Designing a nanobody against a YdhG-like protein

The target is a YdhG-like domain-containing protein from Aliicoccus persicus. Its site is a largely helical surface, rich in acidic side chains and bordered by strands and loops. The binder is a nanobody of 122 residues, numbered sequentially along its chain rather than by an antibody scheme.

Target sequence: MDINEYLDGYSETQQAFVQEIFDWISEKYPQLKQEVKWNQPMYTHEGTYIIAFSLSKAHMSVSPEFKGMDVFKDKIEAAGYTHSKMLFRIKYTDKVDYDLLSEMIEFNIEDKAGYTKFWRG

Starting binder: QVQLAESGGGLVQAGGSLRLSCAASGRTSSLSKMGWFRQAPGKERDFVAGILIRFGVLYYADSVKGRFTITRDNYKNTLYLQMDSLKPEDTAVYYCKGTLRNLGSYGPDYVWGQGTLVTVSS

Predicted structure:
Amino acid sequence: MDINEYLDGYSETQQAFVQEIFDWISEKYPQLKQEVKWNQPMYTHEGTYIIAFSLSKAHMSVSPEFKGMDVFKDKIEAAGYTHSKMLFRIKYTDKVDYDLLSEMIEFNIEDKAGYTKFWRG
Amino acid sequence: QVQLAESGGGLVQAGGSLRLSCAASGRTSSLSKMGWFRQAPGKERDFVAGILIRFGVLYYADSVKGRFTITRDNYKNTLYLQMDSLKPEDTAVYYCKGTLRNLGSYGPDYVWGQGTLVTVSS
Repeated sequence: MDINEYLDGYSETQQAFVQEIFDWISEKYPQLKQEVKWNQPMYTHEGTYIIAFSLSKAHMSVSPEFKGMDVFKDKIEAAGYTHSKMLFRIKYTDKVDYDLLSEMIEFNIEDKAGYTKFWRG
Repeated sequence: QVQLAESGGGLVQAGGSLRLSCAASGRTSSLSKMGWFRQAPGKERDFVAGILIRFGVLYYADSVKGRFTITRDNYKNTLYLQMDSLKPEDTAVYYCKGTLRNLGSYGPDYVWGQGTLVTVSS
């Protein structure tokens, strides 16, 4: 499944919201590869997981892997996003905190530099 | 380019302590990680401890948790390894390693220091 097939199942509003974020990631981080794995859009770097997304009716779920969730928990809460252990949620009506997304992406790129496994493990 | 210089190695009795230093010079703003590795005779270099500099995240090998502590002096660009409760199996050449912030670039991603010998006698 490619990203266009994934997005076809969602409303125009949901598609526009998500596409703006994905365009921003691809433009700022051209070294990342956009993939769809396990029915989730994600970005990878040199074969490692960096950040993944999942759409629902009211929000986009975001996962920077469990270590990213742990390191950024306070900033996620300060941004007003609900979260679980493995993901946080940005409502389609929320303001997107692009600085937070940048820190998460850059954290995983830097922390996983030289990693050979997809997951931290 | 970045250069790393280790110091502080020496001979110490089991149960004793040593403090290693790794001074970074040059384009130190390009460093994303600094860490310590060690190589006993006839063995591969093993990870000891490290820091992800920008985010302050610390890592320790299981064999040194609770005995070794890393700290960093941002003003001097120096990483320290405080080694307490030393054991004969800690005997090795200790190397400082720097990982360079090299997003999307190909080429050398790492720099090593010259090493400093730690000998722990029983």

Every structure and outcome here is a model's prediction, and none has been checked by experiment.

At the start, the binder's Lys33 (CDR1) and Tyr59 (CDR2) hydrogen-bond to the target's Asp111. Its Arg54 forms salt bridges with the target's Glu106 and Glu110, and its Arg101 (CDR3) with Glu110, while its Leu52 and Phe55 lie against the target's Phe107. Each round mutates the incumbent, the best binder so far.

Round 1 puts leucine in place of Tyr110 in CDR3, and the binder is probably no different in strength from the incumbent, which stays. The tyrosine has no lasting contact with the target, so there may be little to lose. The variant's pose is too uncertain to interpret.

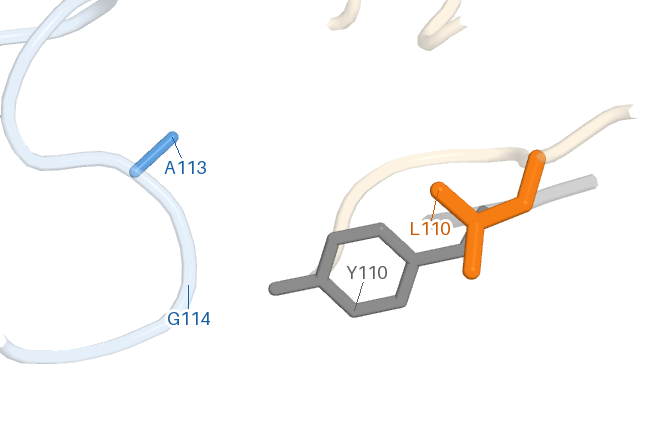
Leucine in place of Tyr110 near the target's Ala113 and Gly114, with the old side chain gray, the new one orange and target residues blue. In every panel, a dashed line is a polar contact in that particular model; a bond that most other predictions lack is treated as absent in the text.

Round 2 tries asparagine in place of Leu52 in CDR2, and the prediction is a gain in affinity. Leucine rests against the target's Phe107, Glu110 and Asp111, whereas asparagine hydrogen-bonds to Asp111. An amide suits a carboxylate neighbour, which may offset the lost packing, including that of the binder's Lys33 on Asp111. This variant becomes the incumbent.

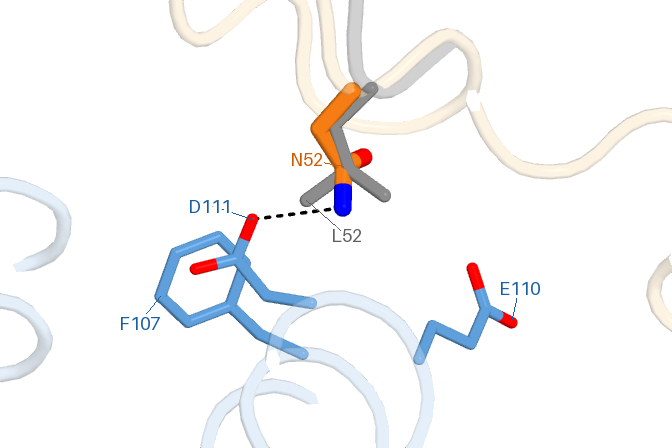
Asparagine in place of Leu52, with the target's Phe107, Glu110 and Asp111.

In round 3, with glutamine in place of Gly104 and threonine in place of Ser105, modelled binding is about the same as the incumbent's. Neither original CDR3 residue holds the target steadily. The glutamine only grazes the target's Lys28 and Gln31, and the threonine finds no regular partner. Neither is kept.

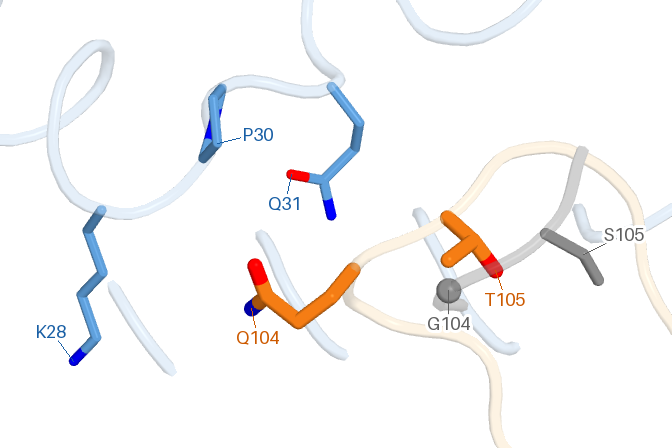
Glutamine in place of Gly104 and threonine in place of Ser105 near the target's Lys28, Pro30 and Gln31, with the old binder laid onto the new pose.

Round 4 brings leucine in place of Tyr106 and serine in place of Gly107, and the variant is predicted to associate more readily than the incumbent. Tyrosine only brushes the target's Glu46. Leucine settles among the target's His45, Glu46, Thr48, Ile109, Lys112 and Ala113, and its backbone hydrogen-bonds to Glu46 and Gly114. Position 107 gives up its own backbone bond to Glu46, while the binder's Leu103 gains one to the target's Gln31. Burying leucine in this pocket plausibly anchors CDR3, though the two mutations cannot be separated. Both are carried forward.

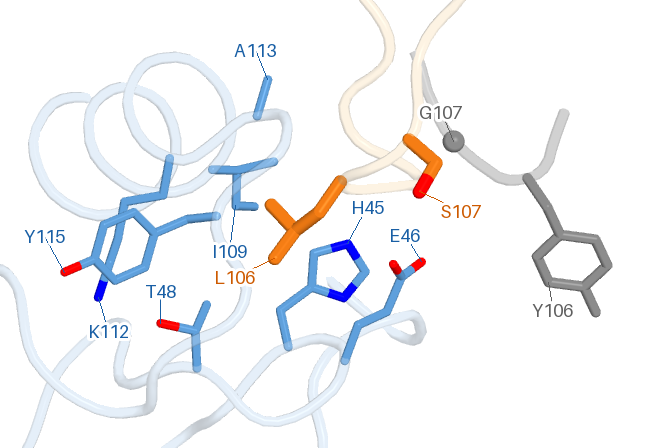
Leucine in place of Tyr106 and serine in place of Gly107 by the target's His45, Glu46, Thr48 and Ile109, with the old binder laid onto the new pose.

Once round 5 puts glutamine in place of Gly104, the binder is expected to grip more tightly than the incumbent. Glycine skims the target's Gln31, His45 and Glu46; glutamine bonds to His45 through its backbone, and the binder's Phe55 gains packing on the target's Glu103. Since the bond needs no side chain, the benefit may come from steadying a loop that now lies closer to the target than in round 3. The glutamine is kept.

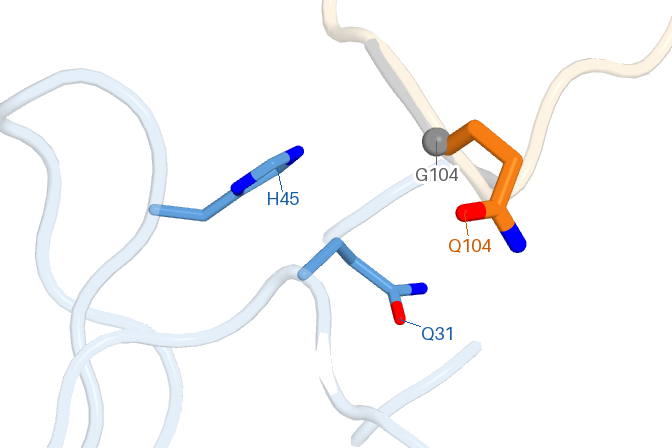
Glutamine in place of Gly104, with the target's Gln31 and His45.

Carrying threonine in place of Ser105, the round 6 binder is probably far weaker than the incumbent. Serine now hydrogen-bonds to the target's Glu46, but threonine merely grazes His45, and the binder's Gln104 and Leu106 lose their backbone bonds to His45 and Glu46. Threonine's branch near the backbone may distort the seated loop, which would matter less in round 3, when this position was free. Serine stays.

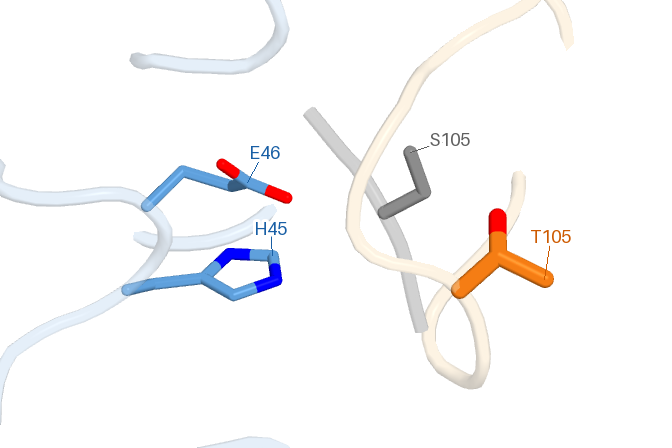
Threonine in place of Ser105, with the target's His45 and Glu46.

Round 7 combines leucine in place of Asn52 with asparagine in place of Asp109, for a predicted gain in affinity. By now Asn52 has only faint contact with the target's Phe107 and Asp111. Leucine restores packing on both and on Glu110, and the binder's Lys33 leans on Asp111 again. Position 109, in CDR3, has no steady contact either way, although shedding a negative charge may help near an acidic surface. Either mutation could be responsible, and both enter the incumbent.

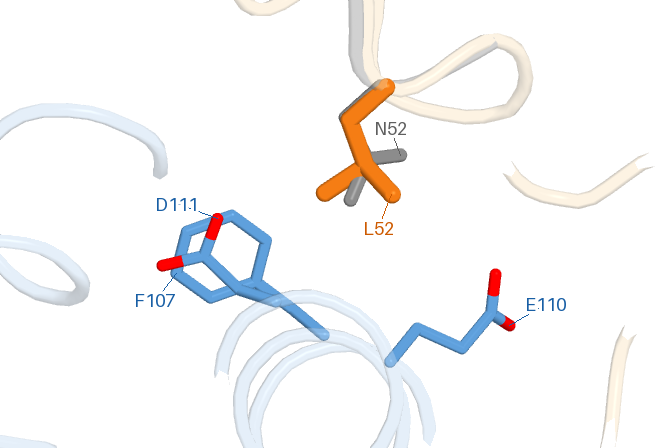
Leucine in place of Asn52, with the target's Phe107, Glu110 and Asp111.

In round 8, with tyrosine in place of Leu106 and glutamine in place of Pro108, computed binding is much weaker than the incumbent's. Tyrosine occupies the pocket and hydrogen-bonds to the target's Thr48, but loses the backbone bond to Gly114. Glutamine trades proline's packing on the target's Ala113 for a bond to its backbone. These contacts hardly explain so large a drop; losing proline's rigidity may contribute. The pair is discarded.

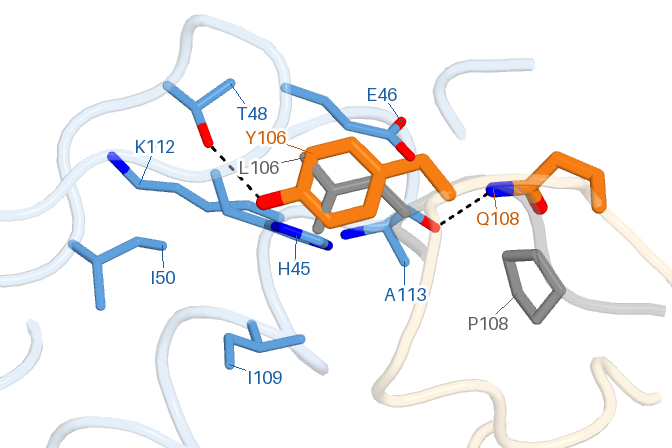
Tyrosine in place of Leu106 and glutamine in place of Pro108, with the target's His45, Glu46, Thr48, Ile109 and Ala113.

Round 9 introduces histidine in place of Leu52 and arginine in place of Leu106, and the variant is predicted to associate less readily than the incumbent. Histidine hydrogen-bonds to the target's Glu110 but leaves Asp111. The binder's Lys33 also lets go of Asp111, and its Arg54 loses the salt bridge to Glu110. Arginine bonds to the backbone of the target's Glu46 and Tyr115 but abandons Ile109 and Lys112. Both regions are disturbed, and neither mutation is kept.

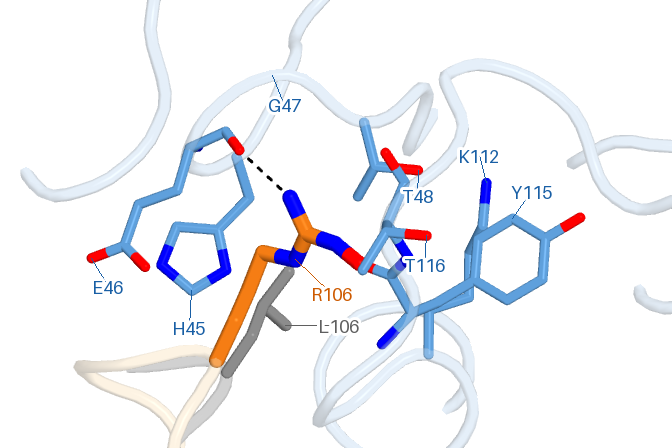
Arginine in place of Leu106, with the target's His45, Glu46, Thr48, Lys112 and Tyr115.

Once round 10 puts arginine in place of Ser105, the binder should, by prediction, grip about as tightly as the incumbent. Packing and a salt bridge replace serine's hydrogen bond to the target's Glu46, while the binder's Tyr59 slips off the target's Lys67. A long side chain apparently fits, so bulk alone is unlikely to explain threonine's effect. The incumbent stands.

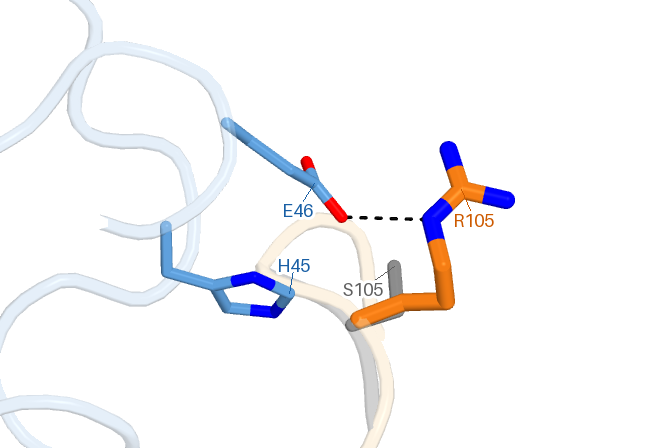
Arginine in place of Ser105, with the target's His45 and Glu46.

Carrying isoleucine in place of Lys33 and proline in place of Leu103, the round 11 binder is probably far weaker than the incumbent. No reliable pose emerges. Isoleucine cannot supply lysine's hydrogen bond to the backbone of the target's Asp111. Proline restricts the loop where leucine bonds to the target's Gln31 and covers Glu106, Ile109 and Glu110. Either could be costly, and both are dropped.

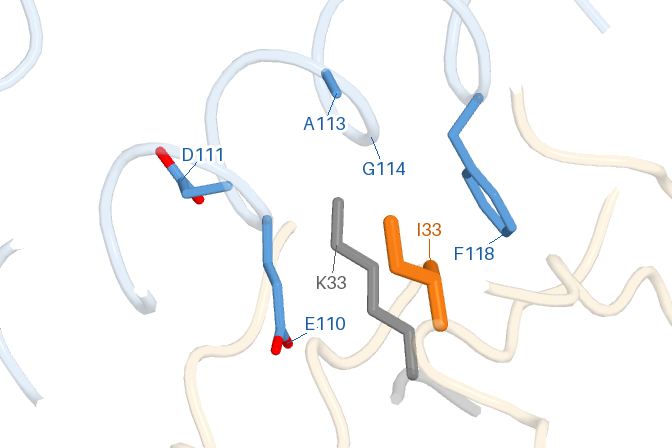
Isoleucine in place of Lys33, with the target's Glu110, Asp111 and Ala113.

Round 12 pairs leucine in place of Asn102 with isoleucine in place of Leu106, for a large predicted loss of affinity. The asparagine has only marginal contact with the target's Ile109, and the variant cannot be placed with confidence. Isoleucine's different branching may fit the pocket poorly, or the asparagine may help shape CDR3. Neither mutation survives.

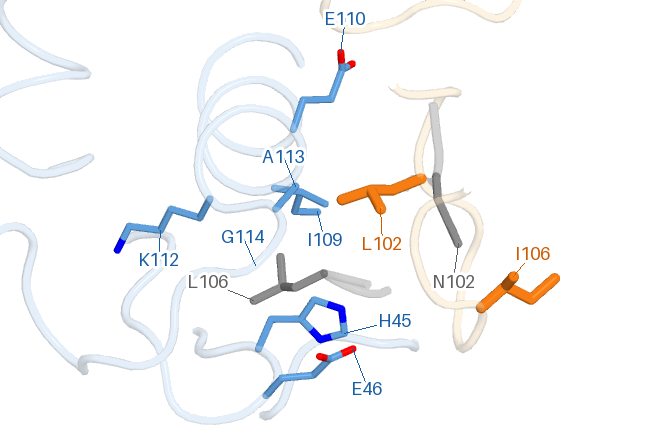
Leucine in place of Asn102 and isoleucine in place of Leu106 near the target's His45, Glu46 and Ile109, with the variant laid onto the earlier pose.

In round 13, with arginine in place of Leu106 alone, modelled binding is weaker than the incumbent's. As in round 9, arginine bonds to the target's backbone but gives up leucine's packing on Ile109 and Lys112. The binder's Ser105 also loses its bond to the target's Glu46. Extra hydrogen bonds seem a poor exchange for a filled pocket, and leucine stays.

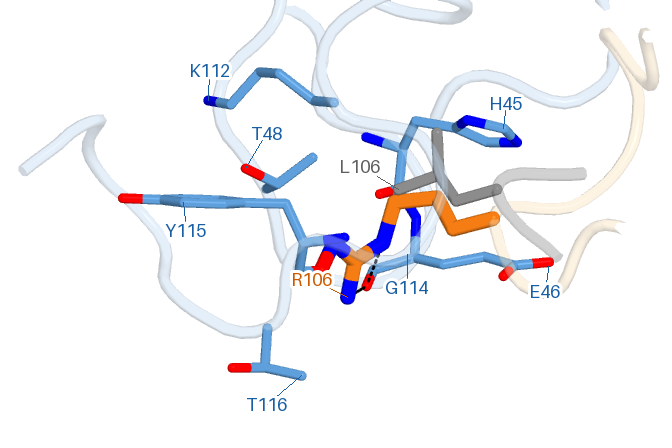
Arginine in place of Leu106, with the target's His45, Glu46, Thr48, Lys112 and Tyr115.

Round 14 places glutamate in place of Leu106, and the variant is predicted to associate far less readily than the incumbent. Its pose is unresolved. A carboxylate would be costly to bury where leucine packs, especially beside the target's Glu46. It is not kept.

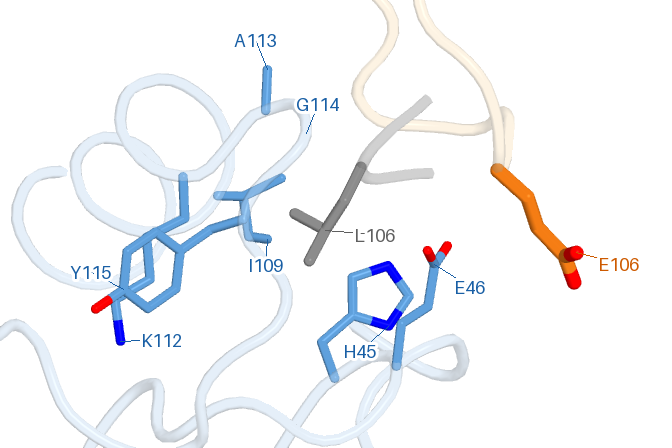
Glutamate in place of Leu106 near the target's His45, Glu46, Ile109 and Lys112, with the variant laid onto the earlier pose.

Once round 15 puts leucine in place of Gln104 and arginine in place of Leu106, the binder is expected to grip much more loosely than the incumbent. Position 104 loses its bond to the target's His45 and only skims Gln31, while arginine leaves the pocket, just brushing His45 and Glu46. The drop exceeds that for arginine alone, suggesting that glutamine helps keep the loop seated. The incumbent remains.

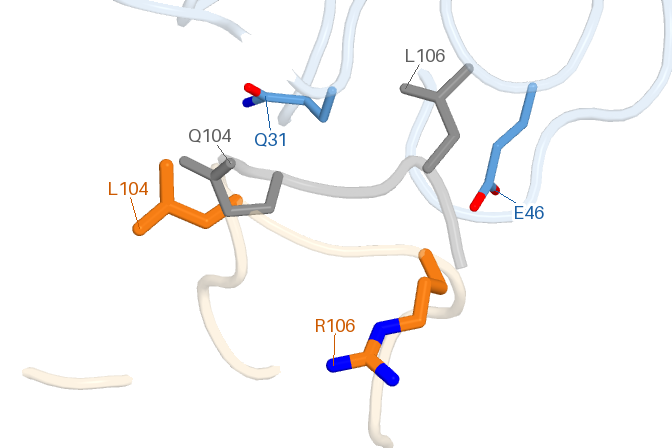
Leucine in place of Gln104 and arginine in place of Leu106 near the target's Gln31 and Glu46, with the old binder laid onto the new pose.

Carrying threonine in place of Ser32 in CDR1, the round 16 binder is probably weaker than the incumbent. Serine hydrogen-bonds to the target's Glu110, whereas threonine only rests against it. The binder's Phe55 and Arg101 also lose some packing on the target, perhaps because the added methyl shifts the fit. Serine stays.

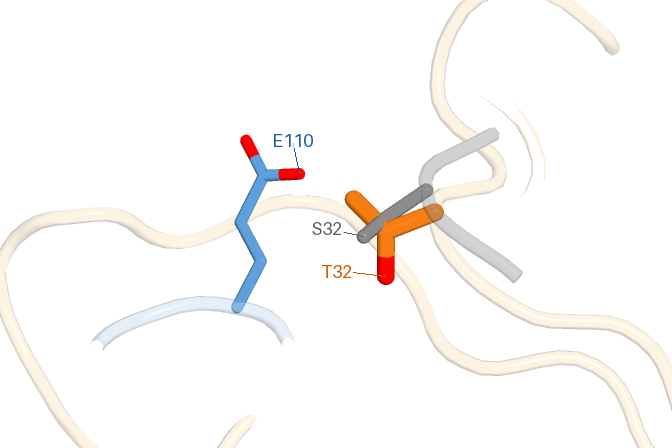
Threonine in place of Ser32, with the target's Glu110.

The best design is therefore the one from round 7, which differs from the start by Gln104, Leu106, Ser107 and Asn109. It is predicted to bind far better than the starting binder, with moderate confidence in the modelled interface.

Final binder: QVQLAESGGGLVQAGGSLRLSCAASGRTSSLSKMGWFRQAPGKERDFVAGILIRFGVLYYADSVKGRFTITRDNYKNTLYLQMDSLKPEDTAVYYCKGTLRNLQSLSPNYVWGQGTLVTVSS

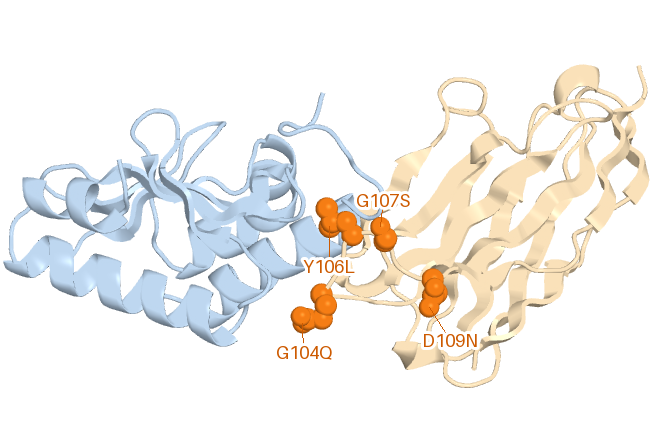
The final complex, with the target pale blue, the binder pale orange and the side chains that differ from the start as orange spheres.

The predictions favor a binder that holds two neighbouring patches. On the helical patch, the target's Glu106, Glu110 and Asp111 are met by positive charges and hydrogen-bond donors: the binder's Ser32, Lys33, Arg54, Tyr59 and Arg101. Its nonpolar Leu52 and Phe55 cover the target's Phe107, and its Leu103 covers Ile109. At the pocket between the target's His45, Thr48, Ile109 and Lys112, the predictions favor leucine at binder position 106, supported by glutamine at 104 and by serine or arginine at 105 to engage the target's Glu46. They disfavor a charge of either sign at 106, and threonine at 32 or at 105 in the seated loop. Tyrosine and isoleucine at 106 also fare poorly, though only alongside other mutations.